# Fitting a minibinder to holo-[acyl-carrier-protein] synthase

The site on this Bacillota holo-[acyl-carrier-protein] synthase posed a problem of mixed chemistry. Aromatic and aliphatic side chains lay beside arginines, a lysine and a glutamate, so a binder had to cover oily surface while accommodating charge. All structures and binding outcomes here were computed, not measured.

Target sequence: MRIACGADIVENKRISDAVSRSDRFLEKNFTPGEIKYCRSKKTLMNQSLAARFAAKEAVSKALGTGFCATVQPIHIEVINDEKGKPHILLNEQLKARFPDIMDISVSLSHCKEYSVAYAVITFKEEQDGSHILSYG

Starting minibinder, 68 residues: VPEDFDFAGASDLDLILLIDEFDSPDEAAAFYARHQGPPDLGYDAERIKAMDDGELFDAFREIRRAAQ

The predicted pose of the binder on its target:
Amino acid sequence: MRIACGADIVENKRISDAVSRSDRFLEKNFTPGEIKYCRSKKTLMNQSLAARFAAKEAVSKALGTGFCATVQPIHIEVINDEKGKPHILLNEQLKARFPDIMDISVSLSHCKEYSVAYAVITFKEEQDGSHILSYG
Amino acid sequence: VPEDFDFAGASDLDLILLIDEFDSPDEAAAFYARHQGPPDLGYDAERIKAMDDGELFDAFREIRRAAQ
């Protein structure tokens, strides 16, 4: 079993400014489900979006790729269970690219000005070299 | 779209926001041409115009890496 981690911090205002300019930023980087969930938070919408963006970036770092052509914020969905605990869903292409993922765990936290996320990914035993772990 | 952009200090969010600000493929291509490194290692305008946002992200990430 291999373990990888990633962390990210996002200034909440940067996300709120981007959303206020147009809906394009929101729709390009967040799934419809994420948008619906964050809108339900009303005055905390932008803080919730910022925390999600940090989580997406933290996961991309834990994958070993960072954001790249095939690993973008839209491809990493943050969902919340009934207790509000965040979980990660990768799109089908990412799941196929990383078939050795056993589990993805995330923790999100925030204050008035910043949101932070930490991601831990556990991988199965080393594969026969069929998948690529590269950053950049 | 900013005329000057600090690629060396740019975060991934900075690159995503930059790409979101282009109004057309032509604008993205003109911006790329101004900031790319050696021409032999970059993309020409027609290739940039054909890129989706993820591909543009990679292209600008290459400029950032060269600037660091």

The binder met the target mainly through helices 1 and 4. Each round edited the template, meaning the best design up to that point.

## The polar rim

Round 1 changed aspartate 14 to serine and aspartate 20 to threonine in helix 1, phenylalanine 22 to tyrosine in the following loop, and aspartate 53 to serine in helix 4. Asp14 had formed a salt bridge with target Arg14, Asp20 and Asp53 with target Lys28, and Phe22 a backbone hydrogen bond with target Arg24. With these edits applied, contact was predicted to weaken, and the template stayed. Ser14 and Ser11 hydrogen-bonded to target Arg14, but the salt bridges disappeared and Tyr22 only grazed target Arg24. Losing so much charge pairing probably hurt, though no edit was isolated.

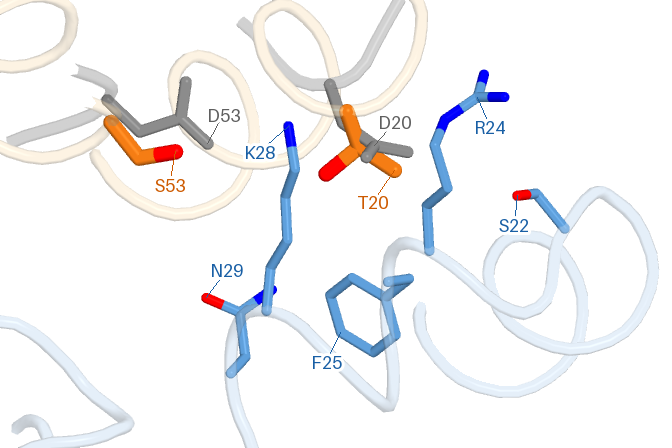
Aspartate 20 to threonine and aspartate 53 to serine near target Arg24, Phe25 and Lys28, with old side chains gray, new ones orange and target residues blue. Throughout, dashed lines are the polar contacts of just the one model drawn; the text counts only contacts that most of the models share.

Round 2 changed aspartate 20 to serine. Besides pairing with target Lys28, Asp20 had lain against target Phe25 and made a backbone hydrogen bond to target Arg24. Engineered into the template, the edit tightened predicted binding and was carried forward. Ser20 kept the Phe25 contact and hydrogen-bonded to target Asn29. A small, neutral hydroxyl may have been easier to bury beside an aromatic ring than a carboxylate.

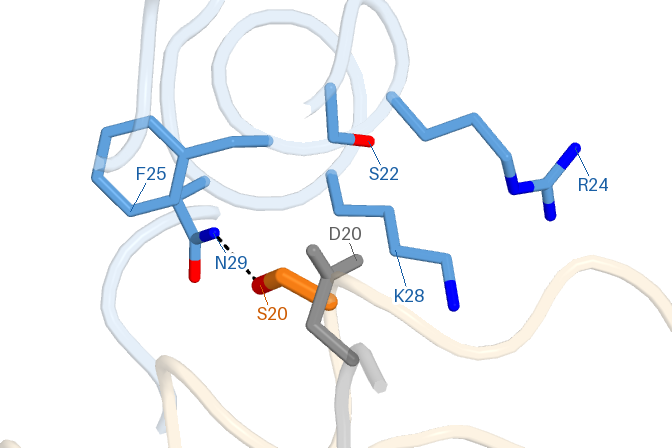
Aspartate 20 to serine beside target Phe25, Lys28 and Asn29.

## Helices 1 and 4 around target Phe67

Round 3 changed glutamate 21 to tyrosine in helix 1 and, in helix 4, phenylalanine 57 to tryptophan, aspartate 58 to serine and arginine 64 to aspartate. Glu21 had paired with target Arg21, Phe57 had rested on target Phe67, Cys68 and Gln72, and Asp58 had hydrogen-bonded to the backbone of target Ala69. Arg64 had no steady partner. The computed outcome was a steep decline, and the edits were dropped. Trp57 kept the same neighbors and Tyr21 lay against target Arg21 and Ser22, but Ser58 scarcely reached Ala69. The lost salt bridge and hydrogen bond were both plausible causes.

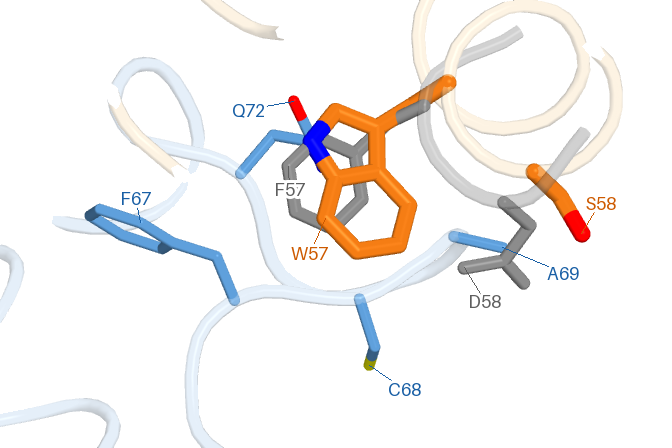
Phenylalanine 57 to tryptophan and aspartate 58 to serine at target Phe67, Cys68, Ala69 and Gln72.

Round 4 changed isoleucine 19 to glutamine in helix 1, where Ile19 had made a backbone hydrogen bond to target Lys28. Following this edit, the binder was expected to bind more weakly, so isoleucine stayed. Gln19 kept the same bond, leaving the decline unexplained by the contacts.

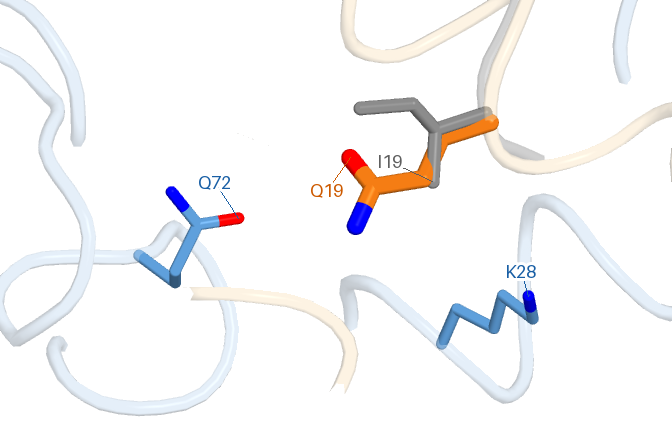
Isoleucine 19 to glutamine near target Lys28 and Gln72.

Round 5 changed aspartate 12 to serine in helix 1, where Asp12 had sat close to the like charge of target Glu57. The substitution was about neutral for predicted affinity and was not adopted. Ser12 only brushed target Glu57 and Phe67. Either the repulsion was mild, or reduced contact offset its relief.

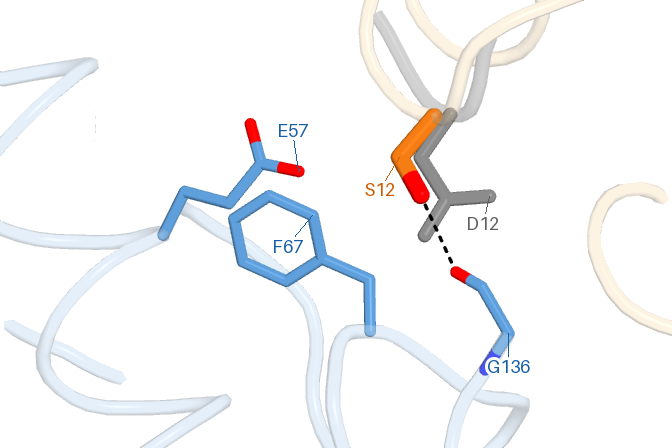
Aspartate 12 to serine near target Glu57 and Phe67.

Round 6 changed serine 20 to asparagine, phenylalanine 22 to tryptophan, aspartate 58 to lysine and arginine 64 to threonine. Ser20 had touched target Phe25 and Asn29, Phe22 had skimmed target Arg24 and Lys28, and Asp58 had held target Ala69, while Arg64 lacked a steady contact. Once these were applied, modelled binding weakened sharply, and the template stood. The binder could not be placed reliably, so no new contacts could be read. Crowding at position 20 and charge reversal at 58 were only suspects.

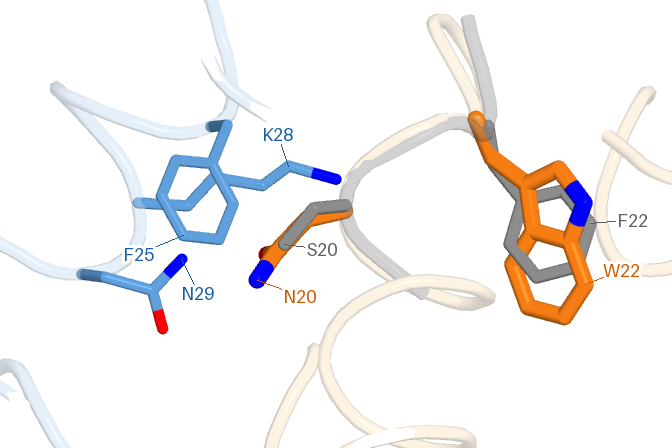
Serine 20 to asparagine and phenylalanine 22 to tryptophan near target Phe25, Lys28 and Asn29.

## The start of helix 1 and target Phe53 and Arg14

Round 7 changed isoleucine 16 to valine. Ile16, in helix 1, had nestled against target Phe53 and Pro73. Built into the template, the edit loosened predicted binding and was discarded. Val16 touched the same residues but, being one carbon smaller, probably filled the hydrophobic space less completely.

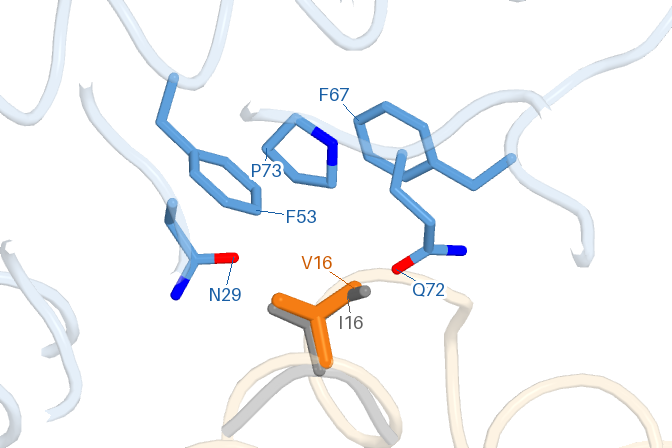
Isoleucine 16 to valine among target Phe53, Phe67 and Pro73.

Round 8 changed serine 11 to aspartate in the loop before helix 1, where Ser11 had made no lasting target contact. The computed outcome was an improvement, and this design became the template. Asp11 formed a salt bridge with target Arg14, and binder Leu13 regained a contact with target Ile15 that had lapsed in round 2. The arginine apparently had room for another carboxylate alongside binder Asp14.

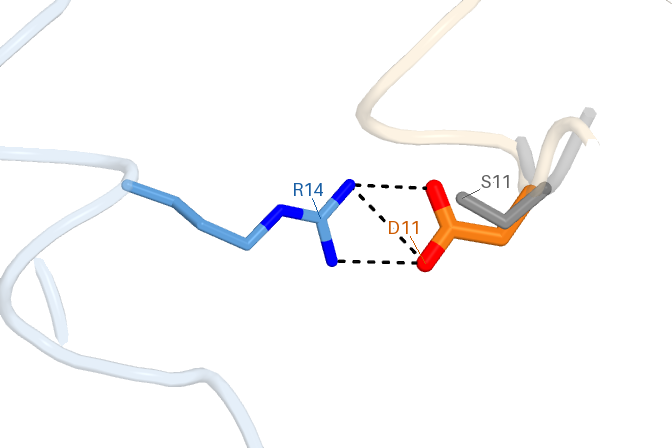
Serine 11 to aspartate beside target Arg14.

Round 9 changed aspartate 12 to asparagine, leucine 13 to isoleucine, glutamate 21 to proline and, in helix 4, glutamate 55 to lysine. Asp12 had neighbored target Glu57, and Leu13 had packed among target Arg14, Ile15, Phe25 and Phe53. Glu21 had bonded to target Arg21 and Arg24, while Glu55 had grazed target Ala69. Following these edits, the binder was predicted to bind far more weakly, and none was kept. Ile13 reached target Val10 but lost Ile15 and Phe25, and Pro21 touched only target Ser22. Poorer packing, lost polar bonds and a helix-straining proline could each have contributed.

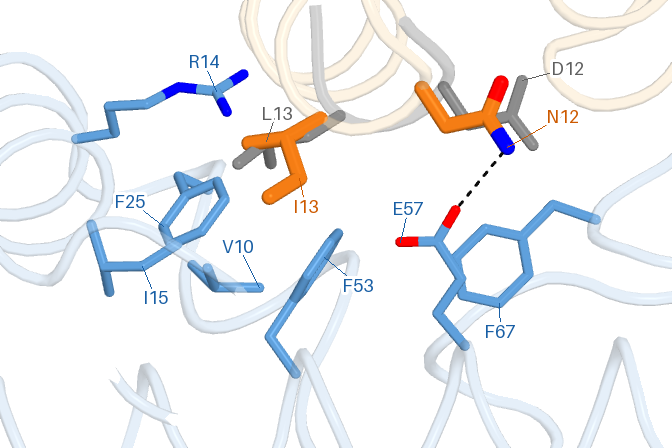
Leucine 13 to isoleucine and aspartate 12 to asparagine near target Ile15, Phe25, Phe53 and Glu57.

Round 10 changed aspartate 12 to glycine, aspartate 14 to glutamate, isoleucine 19 to leucine and glutamate 55 to aspartate. Asp12 had faced target Glu57 and Asp14 had paired with target Arg14, while Ile19 and Glu55 had lightly touched target Lys28 and Ala69, respectively. The substitutions greatly reduced predicted affinity and were set aside. Glu14 lost the salt bridge despite keeping its charge, and binder Ile16 shifted from target Phe67 toward Phe25. The longer acid may have been misplaced, and glycine may have loosened the helix.

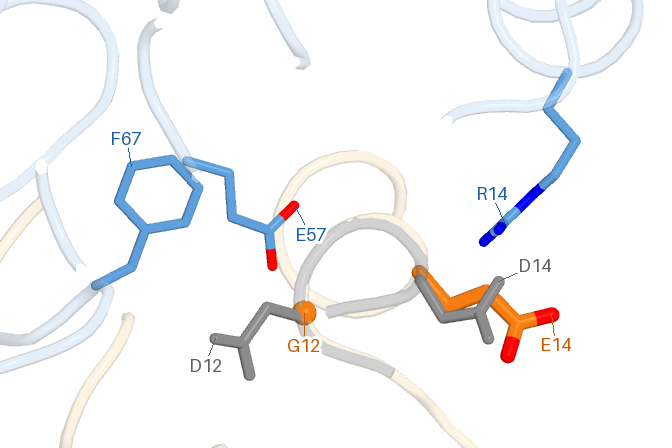
Aspartate 12 to glycine and aspartate 14 to glutamate near target Arg14, Glu57 and Phe67.

## Target Arg21 to Phe25 and the Ala69 loop

Round 11 changed glutamate 21 to leucine, aspartate 23 to asparagine in the adjoining loop, alanine 45 to arginine in helix 3, and phenylalanine 60 to leucine in helix 4. Glu21 and Asp23 had formed salt bridges with target Arg21 and Arg24, respectively, while the other two had no steady target contact. With these applied, contact was expected to strengthen, and all four were carried forward. Leu21 packed against target Arg21 and Ser22, and Asn23 hydrogen-bonded to target Arg24. Binder Ser20 switched from target Asn29 to Ser22, and binder Leu17 from target Phe25 to Ala18. A closer fit perhaps outweighed the exposed salt bridges, though no single edit could be credited.

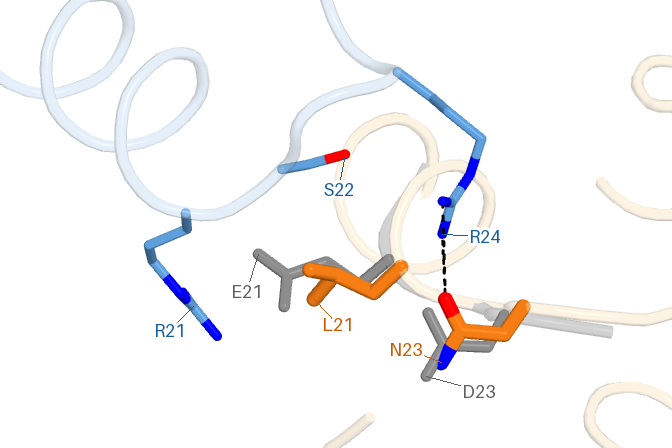
Glutamate 21 to leucine and aspartate 23 to asparagine at target Arg21, Ser22 and Arg24.

Round 12 changed leucine 17 to glutamine, leucine 21 to phenylalanine, aspartate 53 to threonine and phenylalanine 57 to alanine. In that order, the old residues had engaged target Ala18, Arg21 and Ser22, Lys28, and the Phe67 loop. Introduced into the template, the edits severely loosened predicted binding and were dropped. No dependable bound arrangement emerged, probably because both helices lost hydrophobic surface at once, along with a salt bridge.

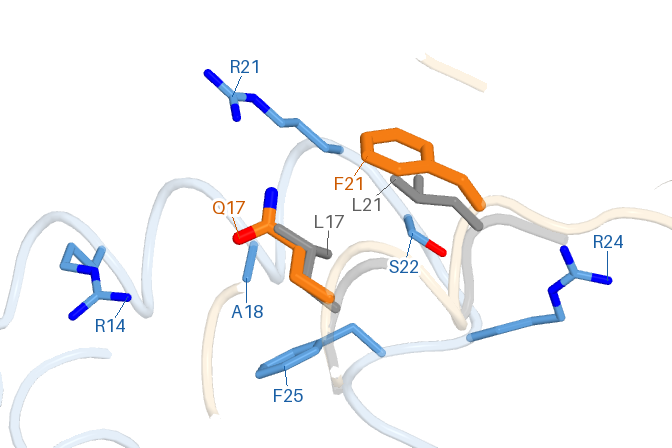
Leucine 17 to glutamine and leucine 21 to phenylalanine near target Ala18, Arg21, Ser22 and Phe25.

Round 13 changed leucine 13 to isoleucine alone. Leu13 had contacted target Arg14, Ile15, Phe25 and Phe53. The modelled outcome was a decline, so leucine remained. As in round 9, Ile13 missed Ile15 and Phe25, suggesting that branching next to the backbone gave the wrong shape for this pocket.

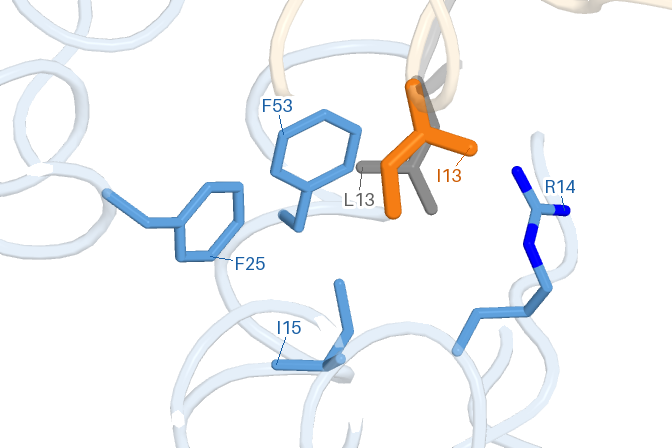
Leucine 13 to isoleucine among target Arg14, Ile15, Phe25 and Phe53.

Round 14 changed glutamate 55 to aspartate, where Glu55 had only skimmed target Ala69. Following the edit, the binder was predicted to bind about as strongly as before, and the template was retained. Asp55 was equally peripheral, which likely made the acid's length unimportant.

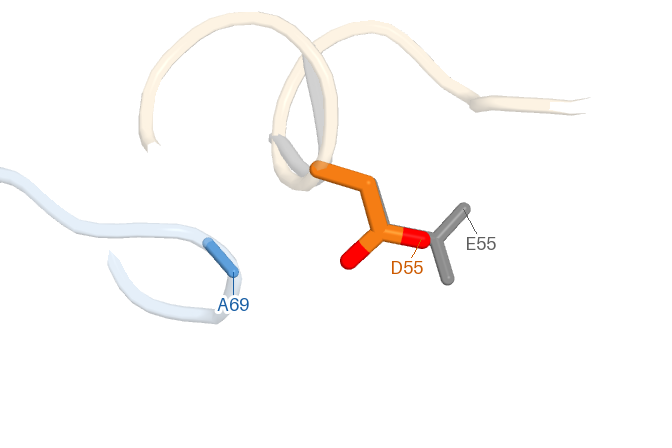
Glutamate 55 to aspartate near target Ala69.

Round 15 changed leucine 21 to glutamine, phenylalanine 22 to tyrosine, phenylalanine 57 to methionine and aspartate 58 to glutamate. Leu21 had covered target Arg21 and Ser22, Phe22 had made a backbone hydrogen bond to target Arg24, and Phe57 and Asp58 had gripped the target's Phe67 loop. The substitutions cut predicted affinity substantially and were not kept. Tyr22, Met57 and Glu58 preserved their contacts, but Gln21 hardly met Arg21, and binder Leu13 and Leu17 lost target Phe25 and Ala18, respectively. Helix 1 may have shifted, although methionine could also have packed less well than a ring.

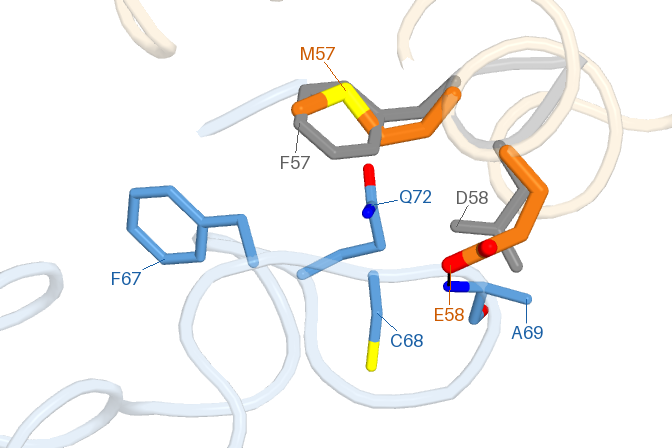
Phenylalanine 57 to methionine and aspartate 58 to glutamate at target Phe67, Cys68, Ala69 and Gln72.

Round 16 changed leucine 21 to phenylalanine alone. Leu21 had rested on target Arg21 and Ser22, with a backbone hydrogen bond to target Arg24. With the edit applied, contact was predicted to weaken, and leucine stayed. Phe21 additionally reached target Ala18 but lost the backbone bond, while binder Leu17 left Ala18 and binder Leu13 left target Phe25. The ring probably displaced its neighbors.

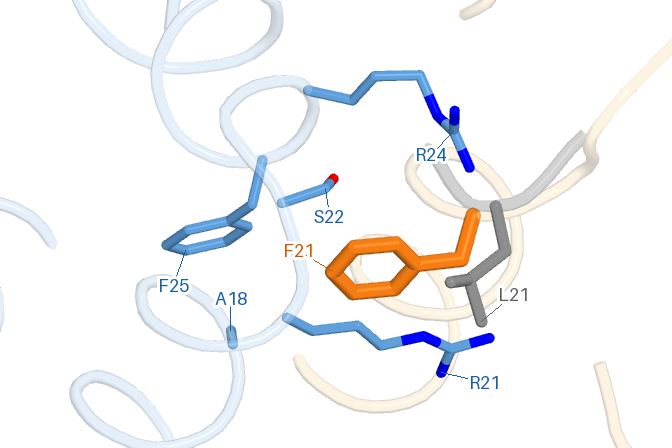
Leucine 21 to phenylalanine near target Ala18, Arg21, Ser22 and Arg24.

## What the target wants from a binder

The best design came from round 11 and retained the edits of rounds 2 and 8. It was predicted to bind far better than the starting design, with a confidently modelled interface.

Its sequence: VPEDFDFAGADDLDLILLISLFNSPDEAAAFYARHQGPPDLGYDRERIKAMDDGELFDALREIRRAAQ

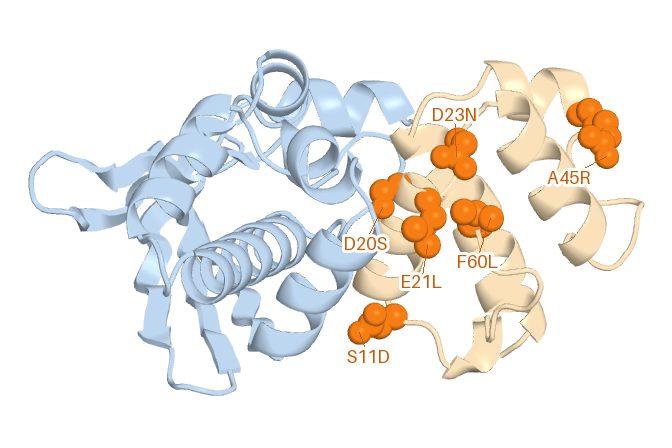
The whole final complex, with the target pale blue, the binder pale orange and side chains that differ from the start as orange spheres.

The predictions favored precisely shaped aliphatic side chains on binder helix 1: Leu13 against target Ile15, Phe25 and Phe53, Ile16 against target Phe53, Phe67 and Pro73, and Leu21 over target Arg21 and Ser22. They also favored Ile19, a small neutral Ser20 beside target Phe25, and Asp11 joining Asp14 at target Arg14.

Binder Leu17, Asn23 and the helix 4 contacts were never tested singly. In the best model, binder Asp53 paired with target Lys28, while the Phe57 ring, Asp58 carboxylate and Arg61 held the target's Phe67 loop. Positions 12 and 55 tolerated serine and aspartate, respectively.

The predictions argued against isoleucine at binder position 13, valine at 16, glutamine at 19 and phenylalanine at 21, and against disturbing several established contacts on both helices at once.